Researcher: The target is a PD(D/E)XK endonuclease domain-containing protein from a Chloroflexota bacterium.

Target sequence: MAEDRPQVDPGPGRRTNTIGHPVERMLNASARDILDALENGFRARADLKGKLAELFMSRHLDGLQRDDVIDHYHWFDQDGVPDFTIWFTDGTMIQLEMKNVRSGTGPLRAETQKTRASRGDPMSRYYRVDHFEIIGACLFNATGRWDYVFARSTDLLRLATDPDYLATMQPIDPAIKHPWYRTLAEVRGIA

Starting minibinder: MESRIERYFRQFFRRFRRRRDRGGRSDEEFGEFVLKEFSRLMEGRVTEEEMERLRKIAEEELS

Backbone model:
Amino acid sequence: MAEDRPQVDPGPGRRTNTIGHPVERMLNASARDILDALENGFRARADLKGKLAELFMSRHLDGLQRDDVIDHYHWFDQDGVPDFTIWFTDGTMIQLEMKNVRSGTGPLRAETQKTRASRGDPMSRYYRVDHFEIIGACLFNATGRWDYVFARSTDLLRLATDPDYLATMQPIDPAIKHPWYRTLAEVRGIA
Amino acid sequence: MESRIERYFRQFFRRFRRRRDRGGRSDEEFGEFVLKEFSRLMEGRVTEEEMERLRKIAEEELS
């Protein structure tokens, strides 16, 4: 229980760097320390929500792989690369971008703009329509549930000044109708 | 008729080419760069025999 330094939180997991979650080892902090830090960090929690939306999507994709719907997928953590590349057993490949919806005092919408521009290119903060095939909009901020709606990039609103790029805001009808669909199978199957 | 892995690679190559500056690479160097990335992402799912067929696809896409 107690350790040699009274001001340090002496939990057993903190003292065994070969045990515990890889992130605990990476940060040299317990899971509780990490969660306590997030409790007083709304911006950090917002970033975490984005990562959780991706994590839960990856678990859905794991299920699709077990069901032989997809052969393989890769979850990227790289600026400028779509969040997932997915290889389906029918021989097709798609790239999927994840976004959390915004709901606040305005209409439900997905922000199709990168969090920051690439160095030296202000236009790099916009998404080209061919940057990904499908966007997955996570509904957590609106519903409190980790649910998604999907749209093809080619069905999204374009930037008014250049139709090769997407508009920065994509409205989502609460009734969930075209261009938004409730499953990957539905959005891939539309005519 | 292309195999599944060949169809995956052709689609990957086309998207990768659109998104990347060649960085001064020759066609051969760029093709090998993309093939190496694809193989890494496939995590050992590409056989040596398949690698040779994928090199031919890269040559076709760059010609």
């Amino acid at each position: 229980m107690a350790e040699d330094r009274p001001q340090v939180d002496p939990g057993p997991g903190r003292r065994t760097n070969t045990i515990g979650h890889p992130v605990e080892r990476m940060l040299n902090a317990s899971a509780r320390d990490i969660l306590d830090a997030l409790e007083n960090g709304f911006r950090a929690r917002a970033d975490l929500k984005g990562k959780l939306a991706e994590l839960f999507m990856s678990r859905h994709l794991d299920g699709l792989q077990r069901d032989d719907v997809i052969d393989h997928y890769h979850w990227f953590d790289q600026d400028g690369v779509p969040d997932f590349t997915i290889w389906f057993t029918d021989g097709t490949m798609i790239q999927l971008e994840m976004k959390n919806v915004r709901s606040g005092t305005g209409p439900l919408r997905a922000e199709t703009q990168k969090t920051r521009a690439s160095r030296g290119d202000p236009m790099s903060r916009y998404y080209r329509v061919d940057h990904f095939e499908i966007i997955g909009a996570c509904l957590f901020n609106a519903t409190g549930r980790w649910d998604y709606v999907f749209a093809r990039s080619t069905d999204l609103l374009r930037l008014a000044t250049d139709p090769d790029y997407l508009a920065t805001m994509q409205p989502i009808d609460p009734a969930i109708k075209h261009p938004w669909y409730r499953t990957l199978a539905e959005v891939r199957g539309i005519a | 008729m292309e195999s599944r892995i060949e169809r995956y690679f052709r689609q990957f190559f086309r998207r990768f080419r659109r998104r990347r500056d060649r960085g001064g690479r020759s066609d051969e160097e760029f093709g090998e760069f993309v093939l190496k990335e694809f193989s890494r992402l496939m995590e050992g799912r590409v056989t040596e025999e398949e690698m040779e067929r994928l090199r031919k696809i890269a040559e076709e896409e760059l010609s």

Modeller: All structures and binding outcomes here are computational estimates, and none has been measured.

Researcher: What does R15A do in the binder's first helix?

Modeller: It brings a predicted gain and becomes the working design. Arg15 lies against the target's Met93, Gln95 and Glu133, hydrogen-bonding to the Met93 backbone and forming a salt bridge with Glu133. Alanine only grazes Met93 and Gln95, but the binder's Arg18 takes over the salt bridge. A small residue may let the helix sit more comfortably.

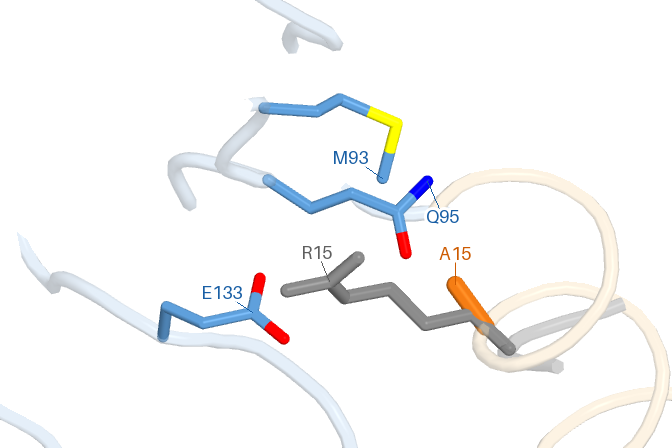
R15A beside Met93, Gln95 and Glu133, with the old side chain gray, the new one orange and target residues blue. Only one of the repeated predictions is pictured each time, with dashes for its possible hydrogen bonds; a bond that most other predictions lack is treated as absent in the text.

Researcher: And F16M, one position along?

Modeller: The predicted effect is neutral, so Phe16 stays. Neither side chain has a steady contact with the target in this design.

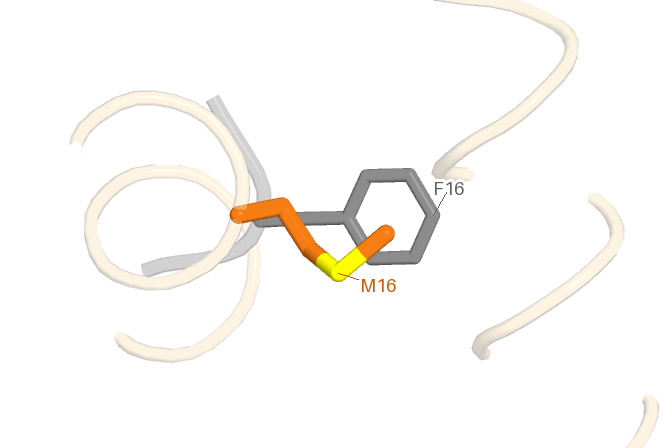
F16M, with no target residue near enough to draw.

Researcher: What about E37Q in the second helix?

Modeller: The calculation disfavors it. Glu37 has no lasting target contact, whereas glutamine rests against the target's Gln78 and Val81. The binder also shifts: its Arg4 and Tyr8 trade backbone hydrogen bonds at the target's Thr89 and Phe88 for interactions with Asp71. That rearrangement may cost more than the new packing supplies.

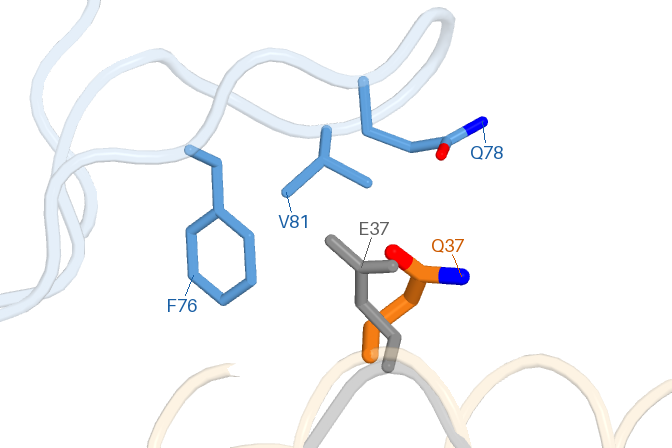
E37Q near the target's Phe76, Gln78 and Val81, with the old binder laid onto the new pose.

Researcher: How does R45K fare, in the loop after that helix?

Modeller: It gives a large predicted loss. Arg45 forms a salt bridge with the target's Asp71, hydrogen-bonds to its backbone and leans on His72. The lysine mutant cannot be placed reliably. Charge alone seems insufficient, perhaps because arginine's broad guanidinium group can serve several partners at once.

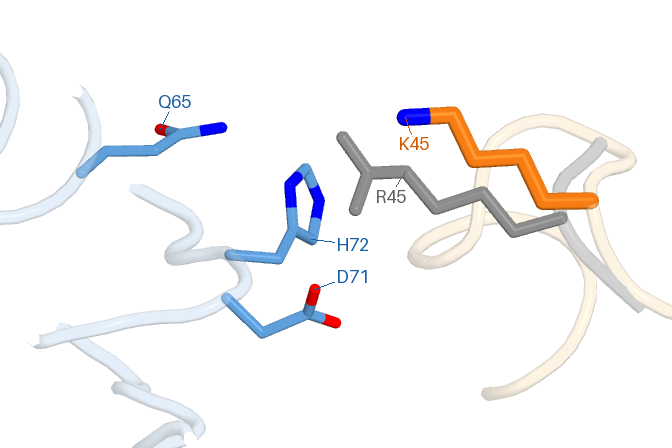
R45K near the target's Gln65, Asp71 and His72, with the mutant laid onto the earlier pose.

Researcher: And the same swap in the first helix, R18K?

Modeller: It is strongly disfavored by the calculation. Arg18 packs against the target's Asp130, hydrogen-bonds to its backbone and pairs with Glu133. With lysine, the binder's position becomes uncertain. In this design, the shorter side chain may struggle to span that acidic patch.

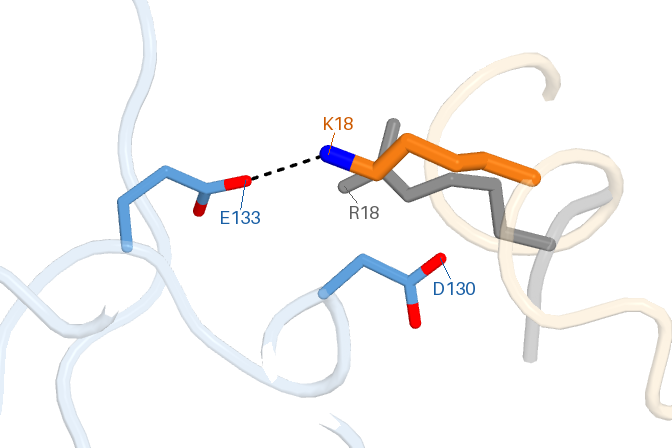
R18K beside the target's Asp130 and Glu133.

Researcher: What happens with Q11L, also in the first helix?

Modeller: The predicted effect is negative. Gln11 hydrogen-bonds to the backbone of the target's Gly91 and Met93. Leucine preserves the packing against Thr92 and Met93 but cannot make those bonds, and the binder's Phe12 loses touch with Met93. This strand's exposed backbone appears to prefer a polar partner.

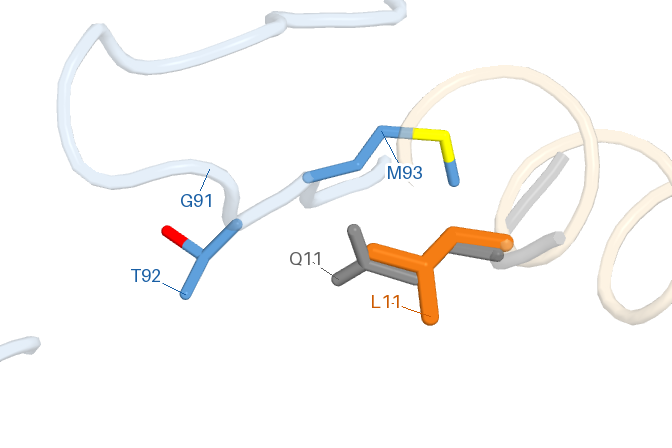
Q11L beside the target's Gly91, Thr92 and Met93.

Researcher: Suppose Q11L comes with F12M and R19N in the same helix?

Modeller: That mutant shows a large predicted loss, with no dependable binding arrangement. Besides the Gln11 hydrogen bonds, it disturbs Phe12, which touches the target's Trp87 and Met93, and Arg19, which lies on Pro82 and His131. The blame cannot be divided among the changes.

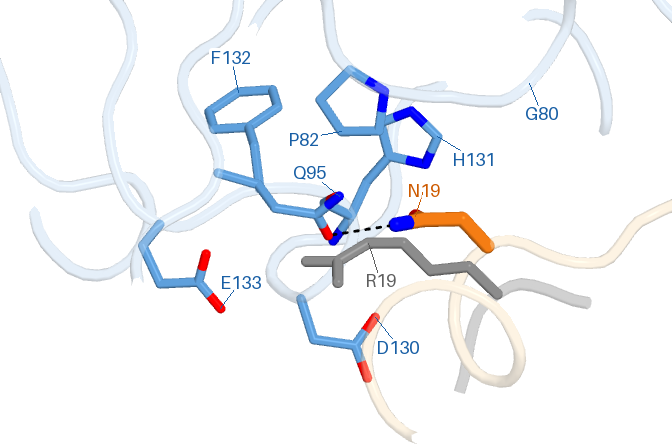
R19N near the target's Pro82, Gln95, Asp130 and His131.

Researcher: What about R4K, near the start of the binder?

Modeller: The prediction hardly moves, and Arg4 stays. Lysine retains the hydrogen bond to the target's Thr89 backbone, which may be enough here, although packing on Thr89 and the salt bridge from the binder's Arg45 to Asp71 drop out.

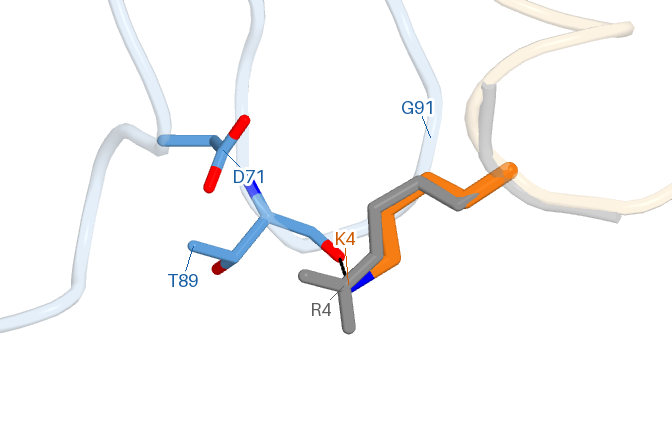
R4K near the target's Asp71, Thr89 and Gly91.

Researcher: Back at position 15, what does A15H do?

Modeller: The calculation strongly disfavors it. Histidine reaches further than alanine, packing against the target's Met93, Gln95 and Glu133 and hydrogen-bonding to Glu133. Meanwhile, the binder's Leu41 loses contact with the target's Trp87. As with arginine, bulk here may compromise the overall fit despite adding local contacts.

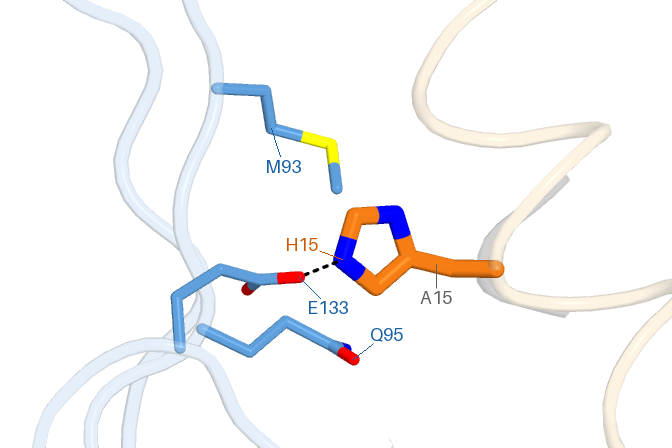
A15H beside the target's Met93, Gln95 and Glu133.

Researcher: And A15S, R18H and M42K together?

Modeller: The predicted effect is strongly negative, and the complex is too uncertain to read new contacts from. Serine adds little bulk, but histidine replaces the arginine paired with the target's Glu133, and lysine puts a charge where the second helix's Met42 meets the target's Trp87. Either could hurt, though no change is isolated.

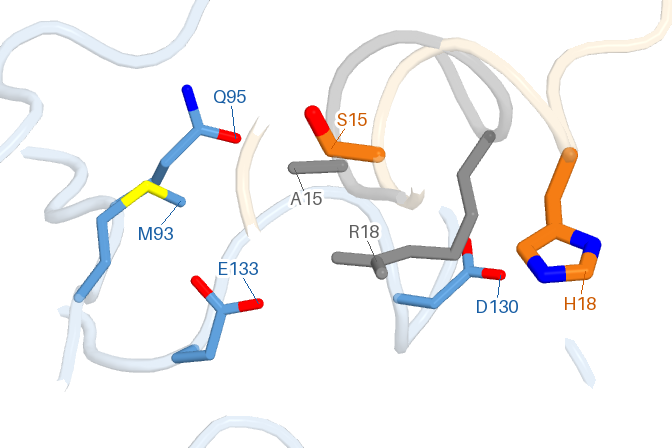
R18H and A15S near the target's Met93, Gln95, Asp130 and Glu133, with the mutant laid onto the earlier pose.

Researcher: How about Q11I, R19A and L41Q?

Modeller: They produce a large predicted loss, again without a trustworthy placement. The side chains at 11 and 19 can no longer hydrogen-bond. Leu41, which lies against the target's His74, Phe76 and Trp87, becomes polar. That seems a poor match for an aromatic surface, but its share of the loss is unknown.

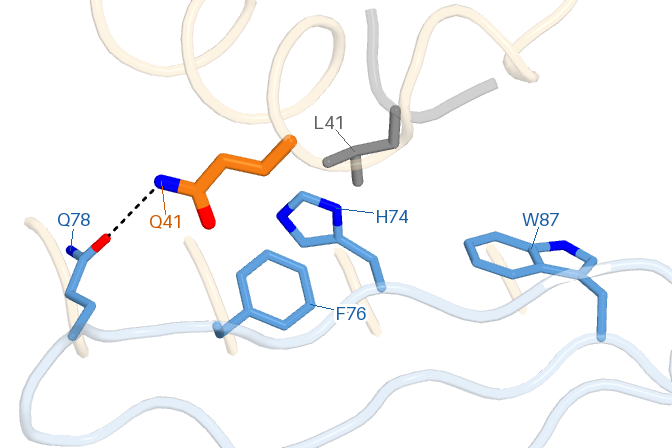
L41Q near the target's His74, Phe76, Gln78 and Trp87.

Researcher: What does R19L do by itself?

Modeller: It is favored by the calculation and joins R15A in the working design. Arg19 hydrogen-bonds to the target's Gln95 and the backbone of Asp130 and His131. Leucine gives these up but still packs against Pro82 and His131. Covering those rings with a compact hydrophobic side chain apparently matters more than the polar bonds.

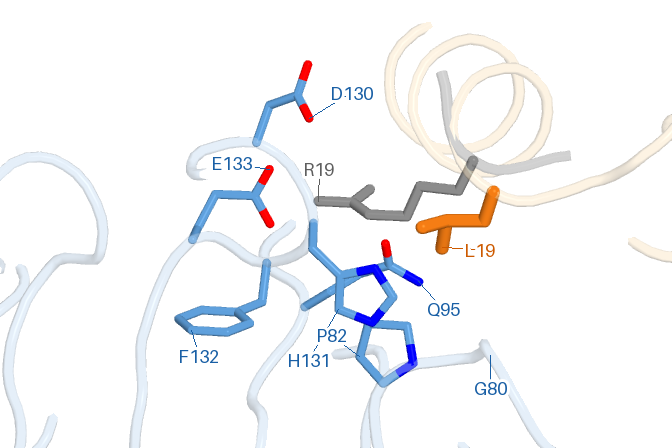
R19L near the target's Pro82, Gln95, Asp130 and His131.

Researcher: And R7N, earlier in that helix?

Modeller: That is a predicted loss. Arg7 only brushes the target's Asp90 and Gly91, and asparagine brushes just Gly91. Such faint contacts do not explain the result.

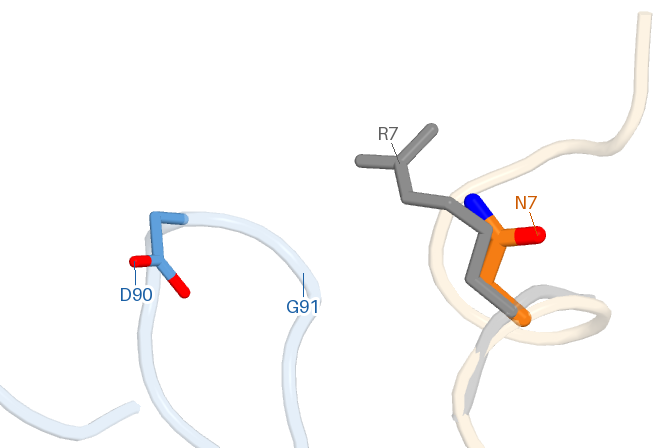
R7N near the target's Asp90 and Gly91.

Researcher: What if E37Q is combined with L41I and M42F in the second helix?

Modeller: The predicted effect is positive, and all three enter the working design. Gln37 hydrogen-bonds to the target's Gln78. Ile41 preserves leucine's packing on His74, Phe76 and Trp87 and its backbone hydrogen bond to His72. Phe42 touches His72 as well as methionine's partner, Trp87, plausibly suiting this aromatic patch. The binder's Arg4 and Tyr8 also engage the target's Asp71. Since E37Q alone is disfavored, the credit belongs to the combination.

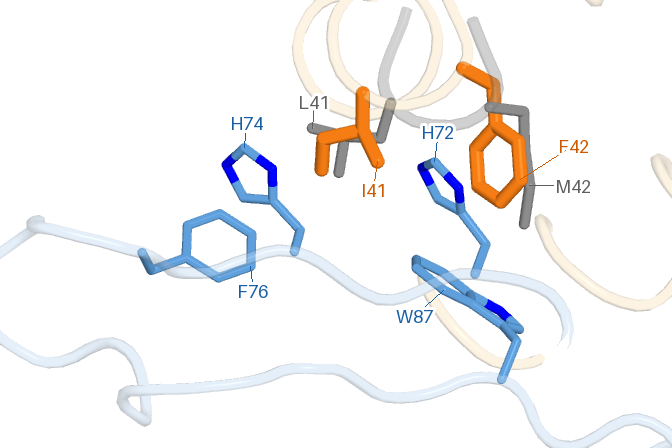
L41I and M42F beside the target's His72, His74, Phe76 and Trp87.

Researcher: How does L19S compare with that design?

Modeller: It is heavily disfavored by the calculation. Leu19 now covers the target's Val81, Pro82 and His131, whereas serine offers only a hydrogen bond from its backbone to Arg128. The binder's Arg20 and Arg45 also lose their salt bridges to Asp130 and Asp71. Serine is probably too small to provide the packing that both arginine and leucine supply.

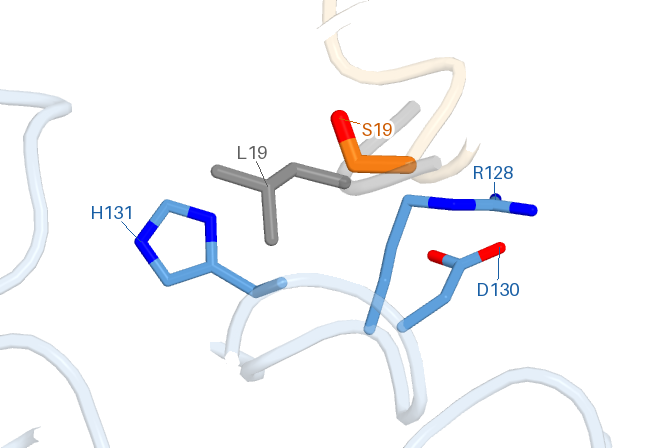
L19S near the target's Arg128, Asp130 and His131, with the old binder laid onto the new pose.

Researcher: What about F12Y in the first helix?

Modeller: A large predicted loss follows. Both rings pack against the target's Phe76 and Trp87, but with tyrosine the binder's Phe16 loses Phe76, Leu19 loses Val81, and Arg45 loses its salt bridge to Asp71. The added hydroxyl finds no hydrogen-bond partner on the target and may disturb the surrounding fit.

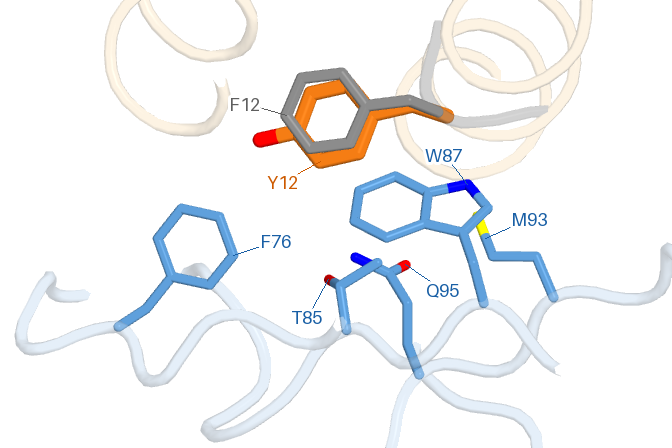
F12Y among the target's Phe76, Thr85, Trp87, Met93 and Gln95.

Researcher: And R7N with R18K, plus E50D in the third helix?

Modeller: The predicted effect is neutral, so the working design stands. Asn7 now hydrogen-bonds to the target's Gly91 backbone, and the binder's Gln11 gains a bond to the Met93 backbone. Lys18 still touches Asp130 but lacks arginine's salt bridge to Glu133. Neither residue at 50 has a steady target contact. R7N and R18K are each disfavored alone in earlier designs, so their cost seems to depend on context.

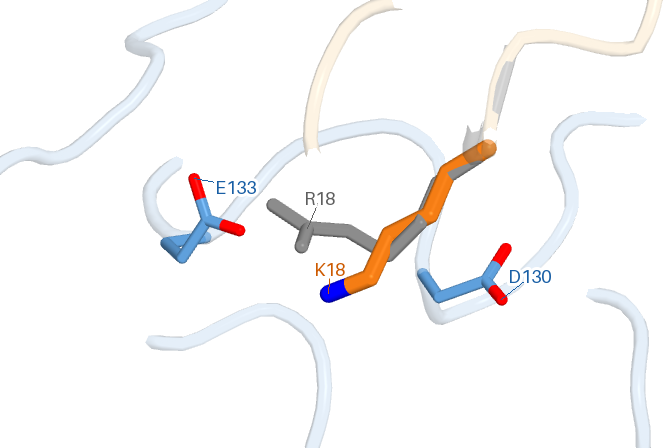
R18K beside the target's Asp130 and Glu133.

Researcher: Which design is best overall?

Modeller: The one carrying R15A, R19L, E37Q, L41I and M42F. It shows a large predicted gain over the start, and its interface is modelled with confidence.

Final sequence: MESRIERYFRQFFRAFRRLRDRGGRSDEEFGEFVLKQFSRIFEGRVTEEEMERLRKIAEEELS

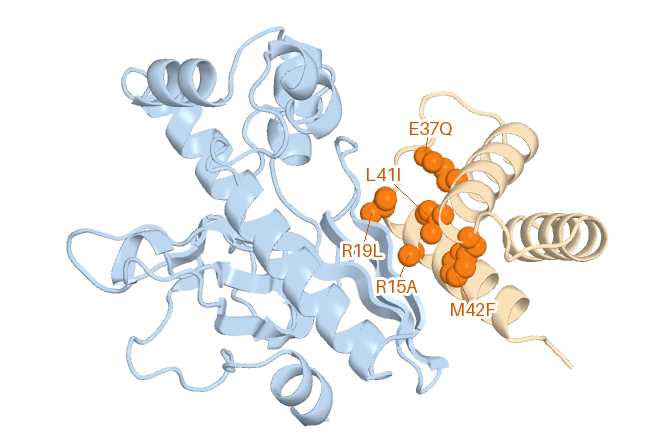
The final complex, with the target pale blue, the binder pale orange and the changed side chains as orange spheres.

Researcher: What does this target want from a binder?

Modeller: The predictions favor hydrophobic cover for the target's strand face and neighboring loops. The binder's Tyr8, Phe12, Phe38, Ile41 and Phe42 gather around the target's Trp87, while Phe16 meets Phe76 and Val81. Leucine suits position 19, over Val81, Pro82 and His131, and alanine suits position 15, opposite Gln95.

Around that core, they favor polar partners: Gln11 for the target's Gly91 backbone, Arg18 for Glu133, and Arg45 for Asp71, which the binder's Arg4 and Tyr8 also engage. Gln37, facing the target's Gln78, is favored only alongside the changes at 41 and 42.

The calculations argue against bulk at 15, serine at 19, a hydroxyl on the ring at 12, leucine at 11 and lysine at 45. Lysine at 18 and asparagine at 7 are risky, tolerated only in a combined mutant of the final design.